Designing an antibody against hemerythrin

A histidine stood out on the helical surface of our target, hemerythrin from an Acidimicrobiaceae bacterium. It shared the site with many acidic side chains and a small hydrophobic patch. Facing it was an antibody Fv, made of a heavy and a light variable domain.

The target sequence: MDAIELLTGDHDEVRRLFDQFRSASDADNEDQERELQRQIFVELETHTRIEEDVFYPAVKELGVDGLTETVAEGIQEHHVVKVLMREIEDLSDHSVFKAKMTVLIENVEHHAEEEESDIFPQLREHMGQERLDELGDQLAAAK

The starting antibody: VH: EVQLQQSGAELVKPGASVKLSCTASGFTFTNYYMHWVKQRPEQGLEWIGRIKPKNGKTRYDPKFQGKATITADTSSNSAYLQVSSLTSEDTAVYYCAREGPGSPSFGYWGQGTSVTVSS VL: DIQMTQTTSSLSASLGDRVTISCRASQDVIGMLNWYQQKPDGTVKLLIYYADFLRSGVPSRFSGSGSGTDYSLTISNLEQEDVATYFCQQSLAYPLTFGGGTKLEIK

Predicted starting complex, target first:
């Protein structure tokens, strides 16, 4: 599994959890909302960490014009997600919890789509399949 | 080079509908959110909504729900805004914009389409 | 909805001046704040995103700052081409919302 397939799989798992969260939230199932929130946070914490520790350094090493700025954008987007996750963990007000989870989900979806549109094509163009496979192994090992 | 070319000015009657177009070039159209923004004379900017052309999924400001319809045609690399049941309050310049760089920012703008609703 | 306020609707300055345009959000937007320039002919350009990231191709005399609810756009060494209306916009939460704009003129 190459790096792009691995990270896309992580994005798809998070999207699946987001759909489940939306269904639980529409049904006002507070216990399921909190369980899904915990599962989402585990996925996001792992995903942002392997991107910052392994993926983004490899993207910057390509030396492609504009990718250093795109990595900086991704790190800022991770910061927003981390702040929102911190705020949500200690919330007791259910209506504020729902509102902040909605904001979190929308920001993560935007972040994932920007990586898929702006970074992944550049990797396929400039990084050979052998290096993509190696990077995928490194990302898997870092989980 | 990223370019967004919008359709020409419209003069329309109250109660009618208008459909505005925005044709994209210089990027992979299906990969980016396309947004529509309204500016009434001597007023600020209002976000109307967005579409992801790959899957047609939309999001609207609630104020425009039922008033505006955003669509995309991937075969022509075009996004569309339809505004229905026109009134004088719909007289405005309508911009399309492509998202990026970063979280929703409007990094590329069309030239705007002027719509005048007159009786 | 997150309301964005630019209390100064118009501002007059001299060539070479340093100008600061303010923007306030009704709640913390965590740096998810963009700045746009609209020229008199209607042309709109993104200047700053994420509060302080300078868009590629924008002159370095433009800068952004701020956090929480309070944000600013600064133009150092004002030039004739900077005559425009400047809008802030938050991108943390839908619906996306703009400030009312600050029209910059040269006296």
């Amino acid at each position: 599994m190459d790096a792009i397939e691995l990270l896309t799989g992580d994005h798809d798992e998070v999207r699946r959890l987001f759909d489940q969260f939306r269904s639980a939230s529409d049904a006002d199932n507070e216990d399921q909302e909190r369980e899904l929130q915990r599962q989402i946070f585990v996925e996001l914490e792992t995903h942002t960490r392997i991107e910052e520790d392994v993926f983004y350094p490899a993207v910057k090493e390509l030396g492609v014009d504009g990718l250093t700025e795109t990595v900086a954008e991704g790190i800022q987007e991770h910061h927003v997600v981390k702040v929102l996750m911190r705020e949500i963990e200690d919330l007791s007000d259910h209506s504020v919890f729902k509102a902040k989870m909605t904001v979190l989900i929308e920001n993560v979806e935007h972040h994932a789509e920007e990586e898929e549109s702006d970074i992944f094509p550049q990797l396929r163009e400039h990084m050979g399949q052998e290096r993509l496979d190696e990077l995928g192994d490194q990302l898997a090992a870092a989980k | 080079e990223v370019q967004l070319q919008q359709s020409g000015a419209e003069l329309v009657k109250p109660g009618a509908s208008v459909k505005l177009s925005c044709t994209a070039s210089g990027f992979t159209f299906t990969n980016y959110y396309m947004h529509w923004v309204k500016q009434r004379p001597e007023q600020g900017l209002e976000w109307i909504g967005r579409i992801k052309p790959k899957n047609g999924k939309t999001r609207y400001d609630p104020k425009f729900q039922g008033k505006a319809t955003i669509t995309a045609d991937t075969s022509s690399n075009s996004a569309y805004l339809q505004v229905s049941s026109l009134t004088s309050e719909d007289t405005a310049v309508y911009y399309c914009a492509r998202e990026g760089p970063g979280s929703p920012s409007f990094g590329y703008w069309g030239q705007g389409t002027s719509v005048t609703v007159s009786s | 909805d997150i309301q964005m306020t630019q209390t100064t609707s118009s501002l007059s300055a001299s060539l070479g001046d340093r100008v600061t345009i303010s923007c306030r959000a009704s709640q913390d937007v965590i740096g998810m704040l963009n700045w746009y320039q609209q020229k008199p002919d209607g042309t709109v350009k993104l200047l700053i995103y994420y509060a302080d990231f300078l868009r590629s191709g924008v002159p370095s005399r433009f800068s952004g700052s701020g956090s929480g609810t309070d944000y600013s756009l600064t133009i150092s060494n004002l030039e004739q081409e900077d005559v425009a209306t400047y809008f802030c916009q938050q991108s943390l939460a839908y619906p996306l919302t703009f400030g009312g704009g600050t029209k910059l003129e040269i006296k």

Every structure and outcome here came from computation, not from measurement. Numbering runs sequentially along each chain, rather than by an antibody scheme. Antibody residues are marked heavy or light, and all others belong to the target.

That histidine was His110. In the starting model it formed hydrogen bonds with heavy Arg50, heavy Glu99 and light Tyr94, while heavy Tyr33 lay against it. Light Tyr49, Tyr50 and Phe53 covered the helix around the target's Glu73, and light Ile30 rested on the patch formed by Val80, Val83 and Leu84. Each mutant was built on, and compared with, the best design so far, which I'll call the template.

1. The first set of mutations, heavy Y32N/G102L/S103G with light Y50F, was predicted to underperform the template by far. In the template, heavy Tyr32 hydrogen-bonded to Asp118, the backbone of heavy Ser103 to Glu114, and light Tyr50 to Glu77. Phenylalanine lacks the hydroxyl for that last bond, which may have mattered, but the mutant could not be placed reliably on the target.

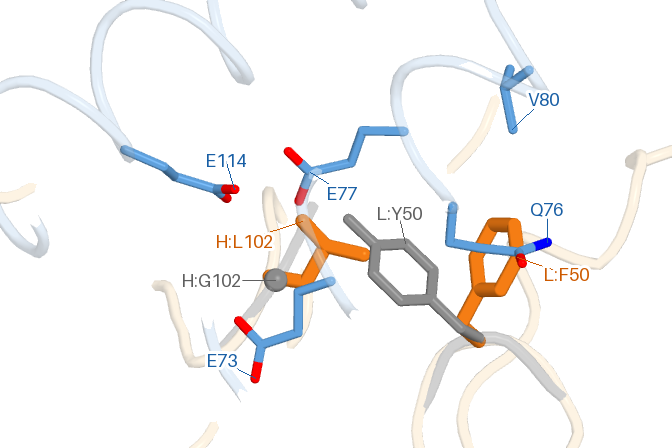
Light Y50F and heavy G102L are shown with Glu73, Glu77 and Glu114, with old side chains gray, new ones orange and target residues blue. Only one of the repeated predictions is pictured each time, with dashes for its possible hydrogen bonds; the text follows the consensus of the predictions, so the two can differ.

2. For heavy R50N/R59H/P101H with light Y49N, the computed verdict was roughly neutral for binding. Heavy Arg50's bond to His110, heavy Arg59's salt bridge to Glu106 and heavy Tyr32's bond to Asp118 disappeared. In exchange, heavy His101 bonded to Asp118, and salt bridges joined heavy Lys57 to Glu109 and light Arg55 to Glu73. Light Asn49 preserved the hydrogen bond to Glu73. Gains apparently balanced losses, and the template stayed.

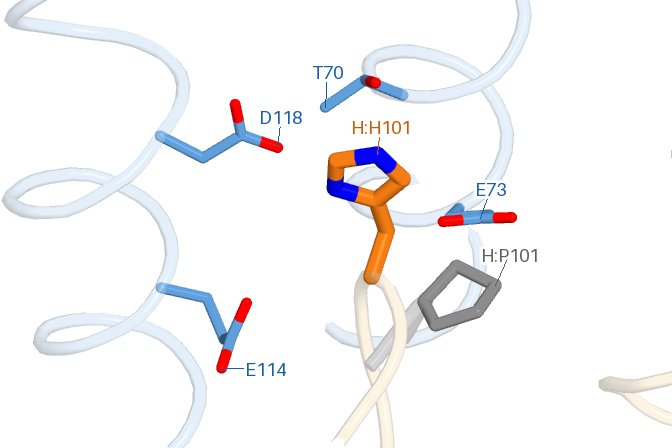
Heavy P101H is shown with Thr70, Glu73, Glu114 and Asp118.

3. Heavy R50T/E99G/P101M with light Y49P was a large predicted regression. It removed side chains that had bonded to His110 and Glu73, and no dependable complex emerged. Taking heavy Glu99 away from the like-charged Glu114 might have relieved repulsion, but any such benefit was outweighed.

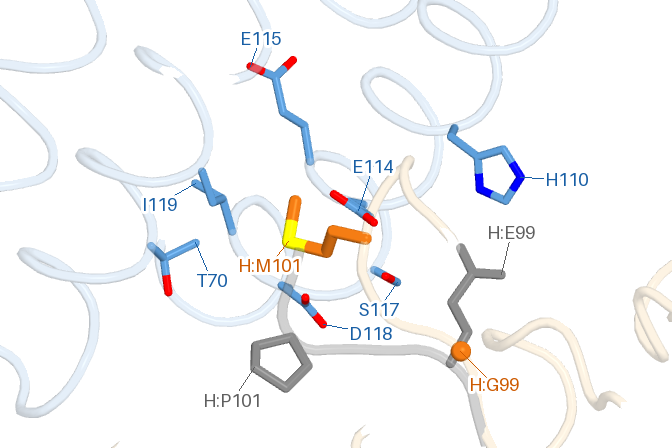
Heavy P101M/E99G is shown with His110, Glu114 and Asp118.

4. With heavy S105R/F106R in place, the antibody was predicted to outperform the template. Neither position had made a lasting contact before. Now heavy Arg105 hydrogen-bonded to His110, although heavy Arg106 still had no regular partner. Heavy Pro101 settled against Asp118, while heavy Tyr32 lost its bond there and heavy Pro104 left His110. Extra positive charge in the third heavy-chain loop plausibly suited this acidic surface. This mutant became the template.

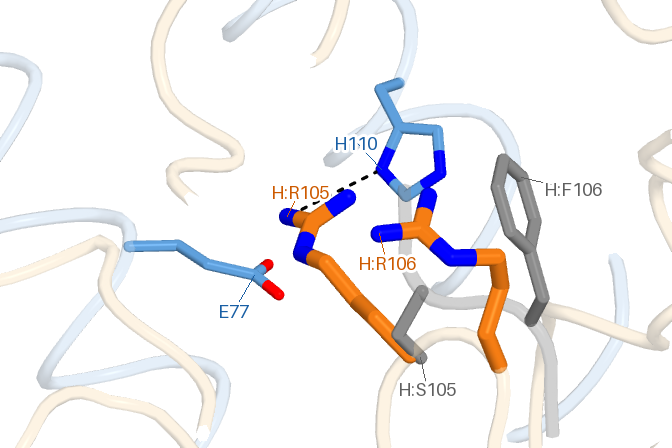
Heavy S105R/F106R is shown with Glu77 and His110.

5. Modeling suggested that heavy P101R/S103N/R105K with light Y50N greatly loosened binding. The mutations replaced heavy Pro101 against Ser117 and Asp118, heavy Arg105 at His110, and the light Tyr50 ring lying across Glu73, Gln76 and Glu77. The new contacts were uncertain, but simply adding more positive charge was not enough.

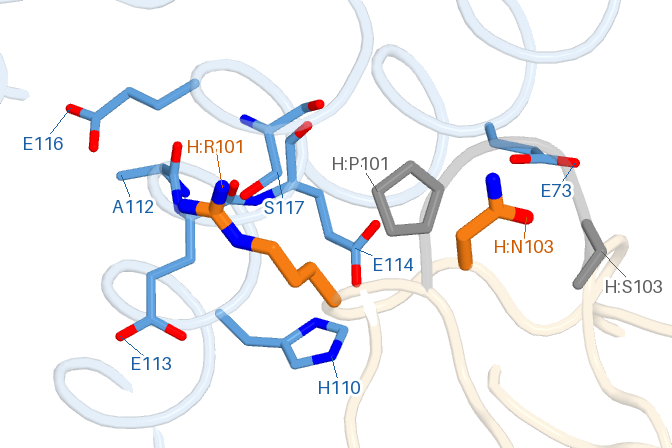
Heavy P101R/S103N is shown with Glu73, His110, Glu114 and Ser117.

6. With heavy G102L and light Y50R, the predicted interaction was badly undermined, leaving no trustworthy arrangement to inspect. Arginine might seem a natural partner for Glu73 and Glu77, but it may not have reproduced the tyrosine's packing. Alternatively, leucine may have crowded a loop where heavy Gly102 had only grazed Asp118.

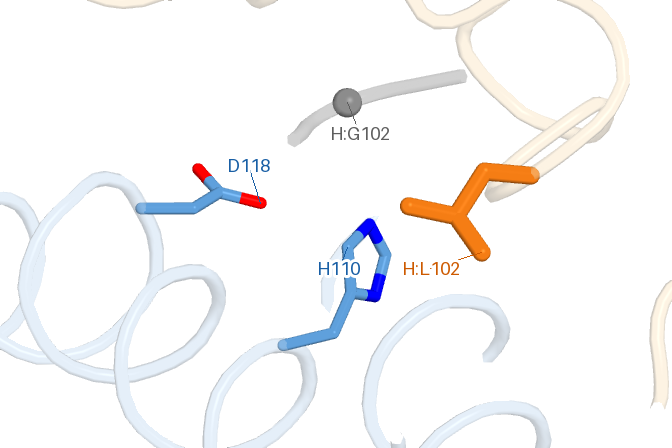
Heavy G102L is shown with His110 and Asp118.

7. The pair heavy S103R and light D52S was predicted to outperform the template. Heavy Ser103 had scarcely reached Glu73, whereas the longer arginine lay against His110 and hydrogen-bonded to the backbone of Asn107. Heavy Arg105 gained packing against Glu73 and a salt bridge to Asp118, which heavy Pro101 released. Light position 52 had no lasting contact before or after, though removing its negative charge may have helped. Both mutations were carried forward.

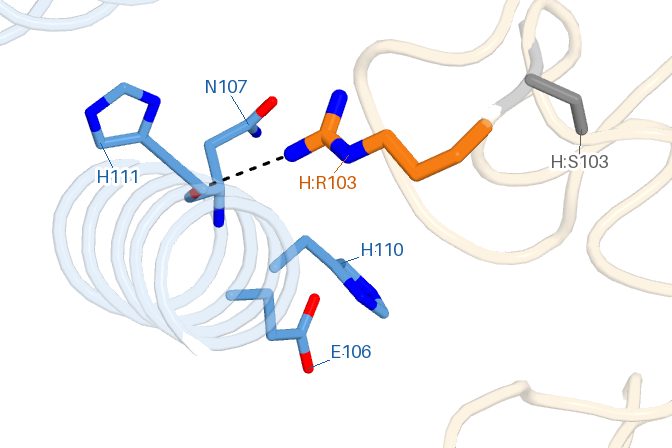
Heavy S103R is shown with Glu106, Asn107 and His110.

8. For heavy R103Y with light G31Y/Y49H/L92Q, the computed verdict was strongly destabilizing. Besides replacing heavy Arg103 at His110 and light Tyr49 at Glu73, this put a polar glutamine where light Leu92 had met the hydrophobic Val103. Any of these could have hurt, and the model offered no clear placement to distinguish them.

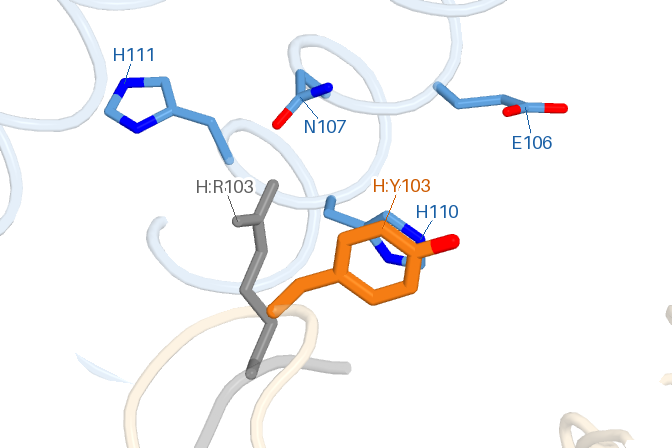
Heavy R103Y is shown with Asn107, His110 and His111.

9. Heavy R103L with light Y94N was a steep predicted step backward. Heavy Leu103 kept neither the Asn107 nor the His110 contact, and light Asn94 bonded to Glu106 where the tyrosine had bonded to His110. The antibody shifted, and although heavy Tyr32 regained Asp118, heavy Arg105 lost its salt bridges to Glu114 and Asp118. The disruption thus seemed to spread beyond the mutated positions.

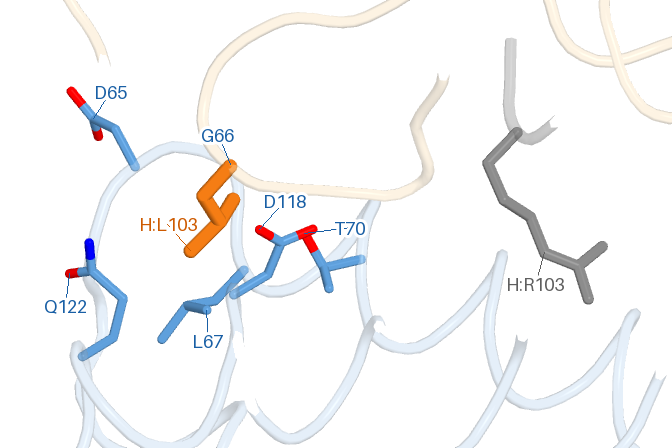
Heavy R103L is shown with Gly66, Thr70 and Asp118.

10. With light Y49E/L92H in place, the antibody was predicted to fall far short of the template. Light Glu49 brought a negative charge close to Glu73, where tyrosine had supplied packing and a hydrogen bond. Light His92 bonded to Glu87 instead of contacting Val103 and Asn107, and the antibody sat differently on the target. Repulsion and lost hydrophobic contact were both plausible causes.

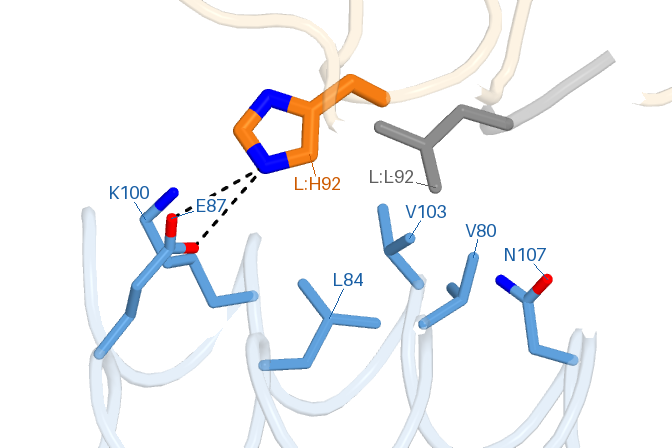
Light L92H is shown with Glu87, Val103 and Asn107.

11. Modeling suggested that heavy R105Y with light Y49H/F53R/L92Y weakened binding considerably. In the template, heavy Arg105 formed salt bridges with Glu73, Glu114 and Asp118, which a neutral tyrosine could not do. The light-chain side chains covering Ala72, Glu73 and Val103 changed too, and the resulting complex was too uncertain to interpret.

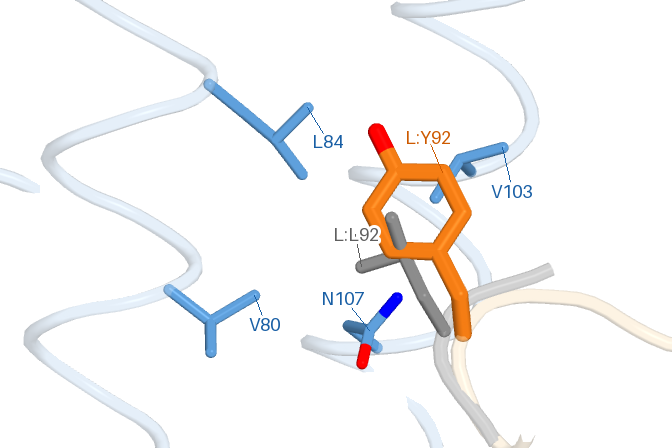
Light L92Y is shown with Val80, Leu84, Val103 and Asn107.

12. Owing to light M32Y/F53K/L92S/Y94N, the modeled interaction was severely undermined. The original side chains had rested against Val80, Ala72, Val103 and Glu106, respectively. No convincing fit emerged, perhaps because so much of the light chain's packing surface was reshaped at once.

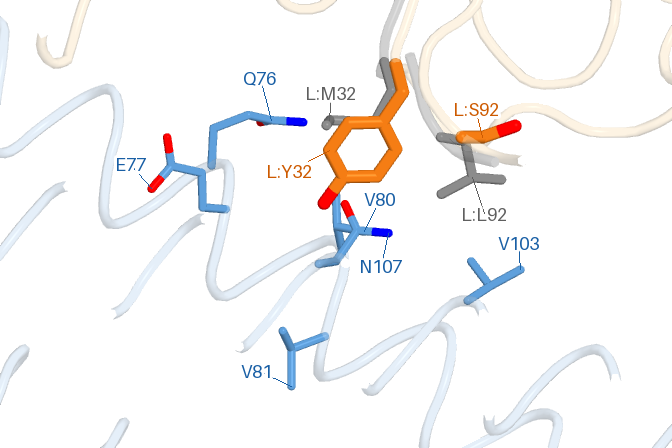
Light M32Y/L92S is shown with Gln76, Val80 and Val103.

13. The combination of heavy R103S and light G31Y was predicted to underperform the template by a wide margin. Light Tyr31 reached His79, where glycine had only brushed Gln76, but heavy Ser103 lost hold of Asn107 and His110. The antibody moved, and heavy Arg105 lost its bridges to Glu73 and Glu114. As with leucine earlier, removing heavy Arg103 may have unsettled its neighbors.

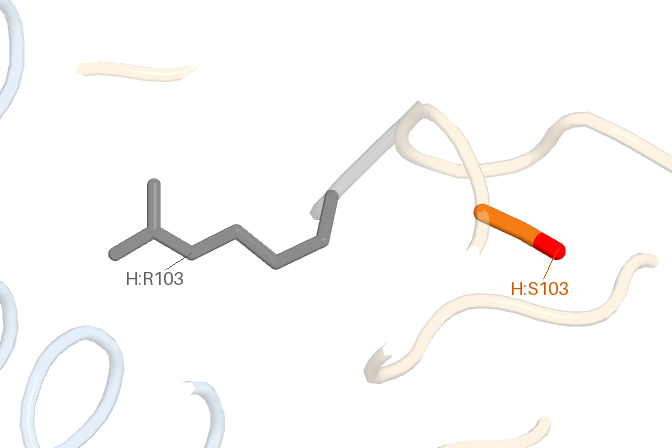
Heavy R103S is shown, with no target residue close enough to draw.

14. For heavy N31S/R103T/R106K with light I30Y, the computed verdict was sharply destabilizing. Heavy Arg103 was removed along with heavy Arg106, which in this template lay against Glu114 and Asp118 and bonded to Ser117. Tyrosine may also have been too bulky for light Ile30's place on the hydrophobic patch, though without a reliable structure that remained a guess.

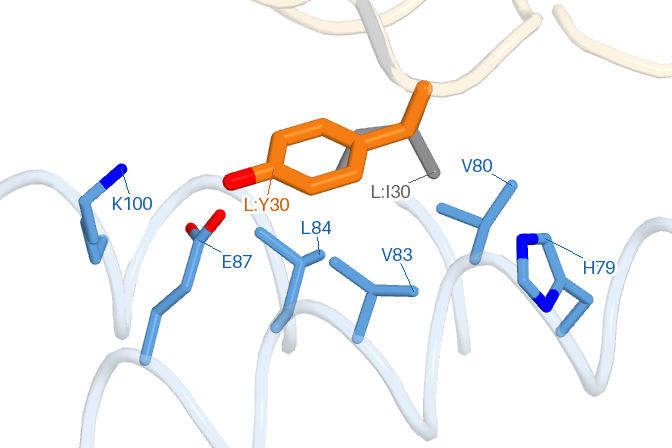
Light I30Y is shown with Val80, Val83 and Leu84.

15. Heavy Y33H/R106N with light Y50N/L92Q was a major predicted regression. Heavy Tyr33 had packed against His110 and bonded to Glu113, and the other positions had engaged Asp118, Glu77 and Val103. Smaller or more polar replacements probably cost both chains contact, but the model could not say where they ended up.

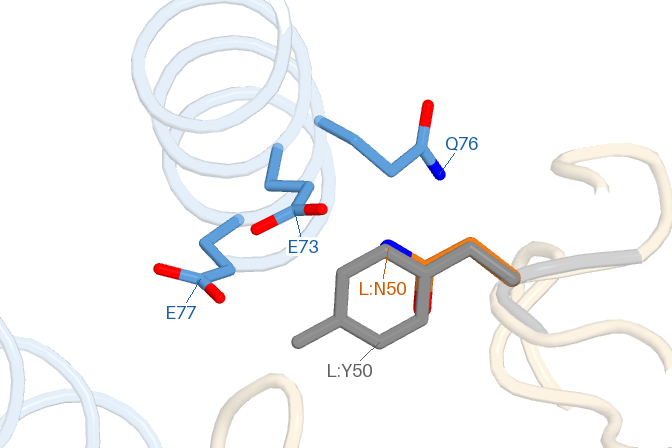
Light Y50N is shown with Glu73, Gln76 and Glu77.

16. With heavy N31D/G100L/P101F and light S91G in place, the antibody was predicted to outperform the template. Heavy Pro101 had no lasting contact by then, whereas phenylalanine spread across Glu106, Asn107 and His110. Heavy Arg103 left that spot to bond with Ser117 and form a salt bridge with Asp118, while heavy Arg105 lost Glu114 and gained a bond to Thr70. The ring seemed to take over the packing, freeing arginine to pair with an acid. The other new residues made no persistent contacts but may have shaped the loops, and all four mutations were kept.

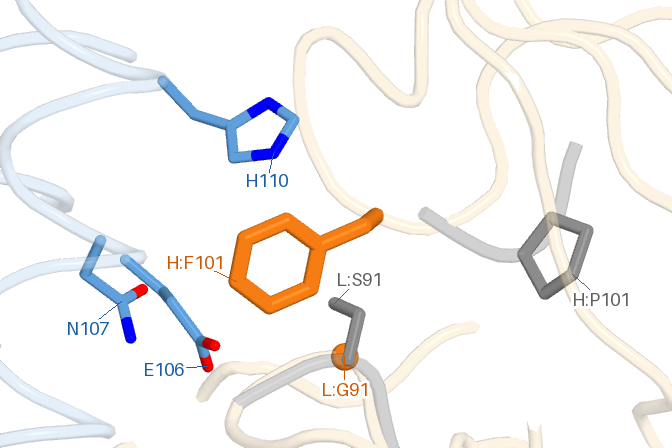
Heavy P101F and light S91G are shown with Glu106, Asn107 and His110.

17. The modeled complex suggested that heavy F101G/G102S greatly loosened binding. Glycine gave up all the ring's contacts, and heavy Ser102 resting against His110 did not compensate. Heavy Arg103 also lost Ser117, light Met32 left Gln76, and light Phe53 left Glu73. This supported an anchoring role for the phenylalanine, although it was not changed alone.

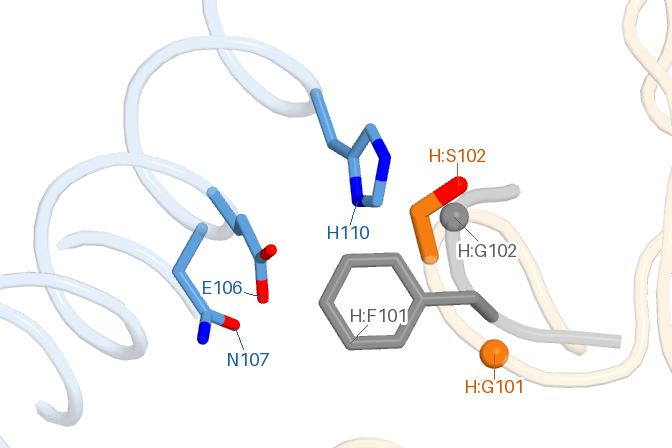
Heavy F101G/G102S is shown with Glu106, Asn107 and His110.

The best design overall was mutant 16, predicted to be far better than the start and modeled with a confident interface. It carried heavy N31D/G100L/P101F/S103R/S105R/F106R and light D52S/S91G.

Its sequence: VH: EVQLQQSGAELVKPGASVKLSCTASGFTFTDYYMHWVKQRPEQGLEWIGRIKPKNGKTRYDPKFQGKATITADTSSNSAYLQVSSLTSEDTAVYYCARELFGRPRRGYWGQGTSVTVSS VL: DIQMTQTTSSLSASLGDRVTISCRASQDVIGMLNWYQQKPDGTVKLLIYYASFLRSGVPSRFSGSGSGTDYSLTISNLEQEDVATYFCQQGLAYPLTFGGGTKLEIK

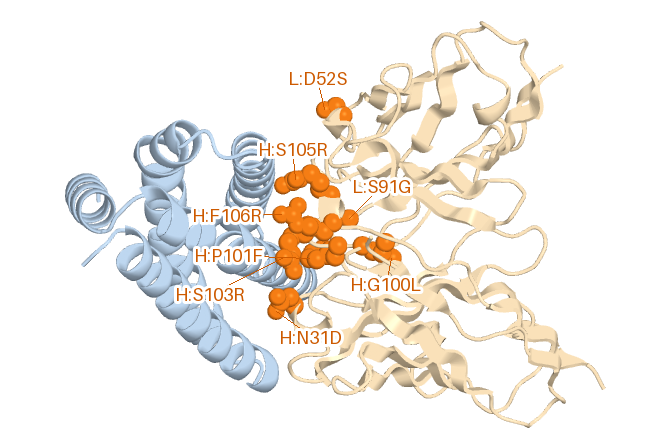
The whole final complex is shown with the target pale blue, the antibody pale orange and side chains that differ from the start as orange spheres.

So what did this target want? Around His110, the predictions favored aromatic side chains: heavy Phe101 for packing, and heavy Tyr33 and light Tyr94 for packing plus hydrogen bonds. For the surrounding acids they favored long, positive side chains, with heavy Arg103 and Arg106 pairing with Asp118 and heavy Arg105 with Glu73.

On the light chain, they favored keeping hydrophobic light Ile30, Met32 and Leu92 over the target's Val80, Val83, Leu84 and Val103, and aromatic light Tyr49, Tyr50 and Phe53 along the helix from Ala72 to Glu77. Light Asn49, which kept the bond to Glu73, was tolerated in one combination.

The predictions argued against placing an acid beside Glu73, stripping the heavy loop of its ring or arginines, or replacing light Tyr50 or Leu92, although mutations always came in groups, so each warning was an inference. Overall, they favored adding positive charge where it could reach an acid while leaving the aromatic and hydrophobic packing intact.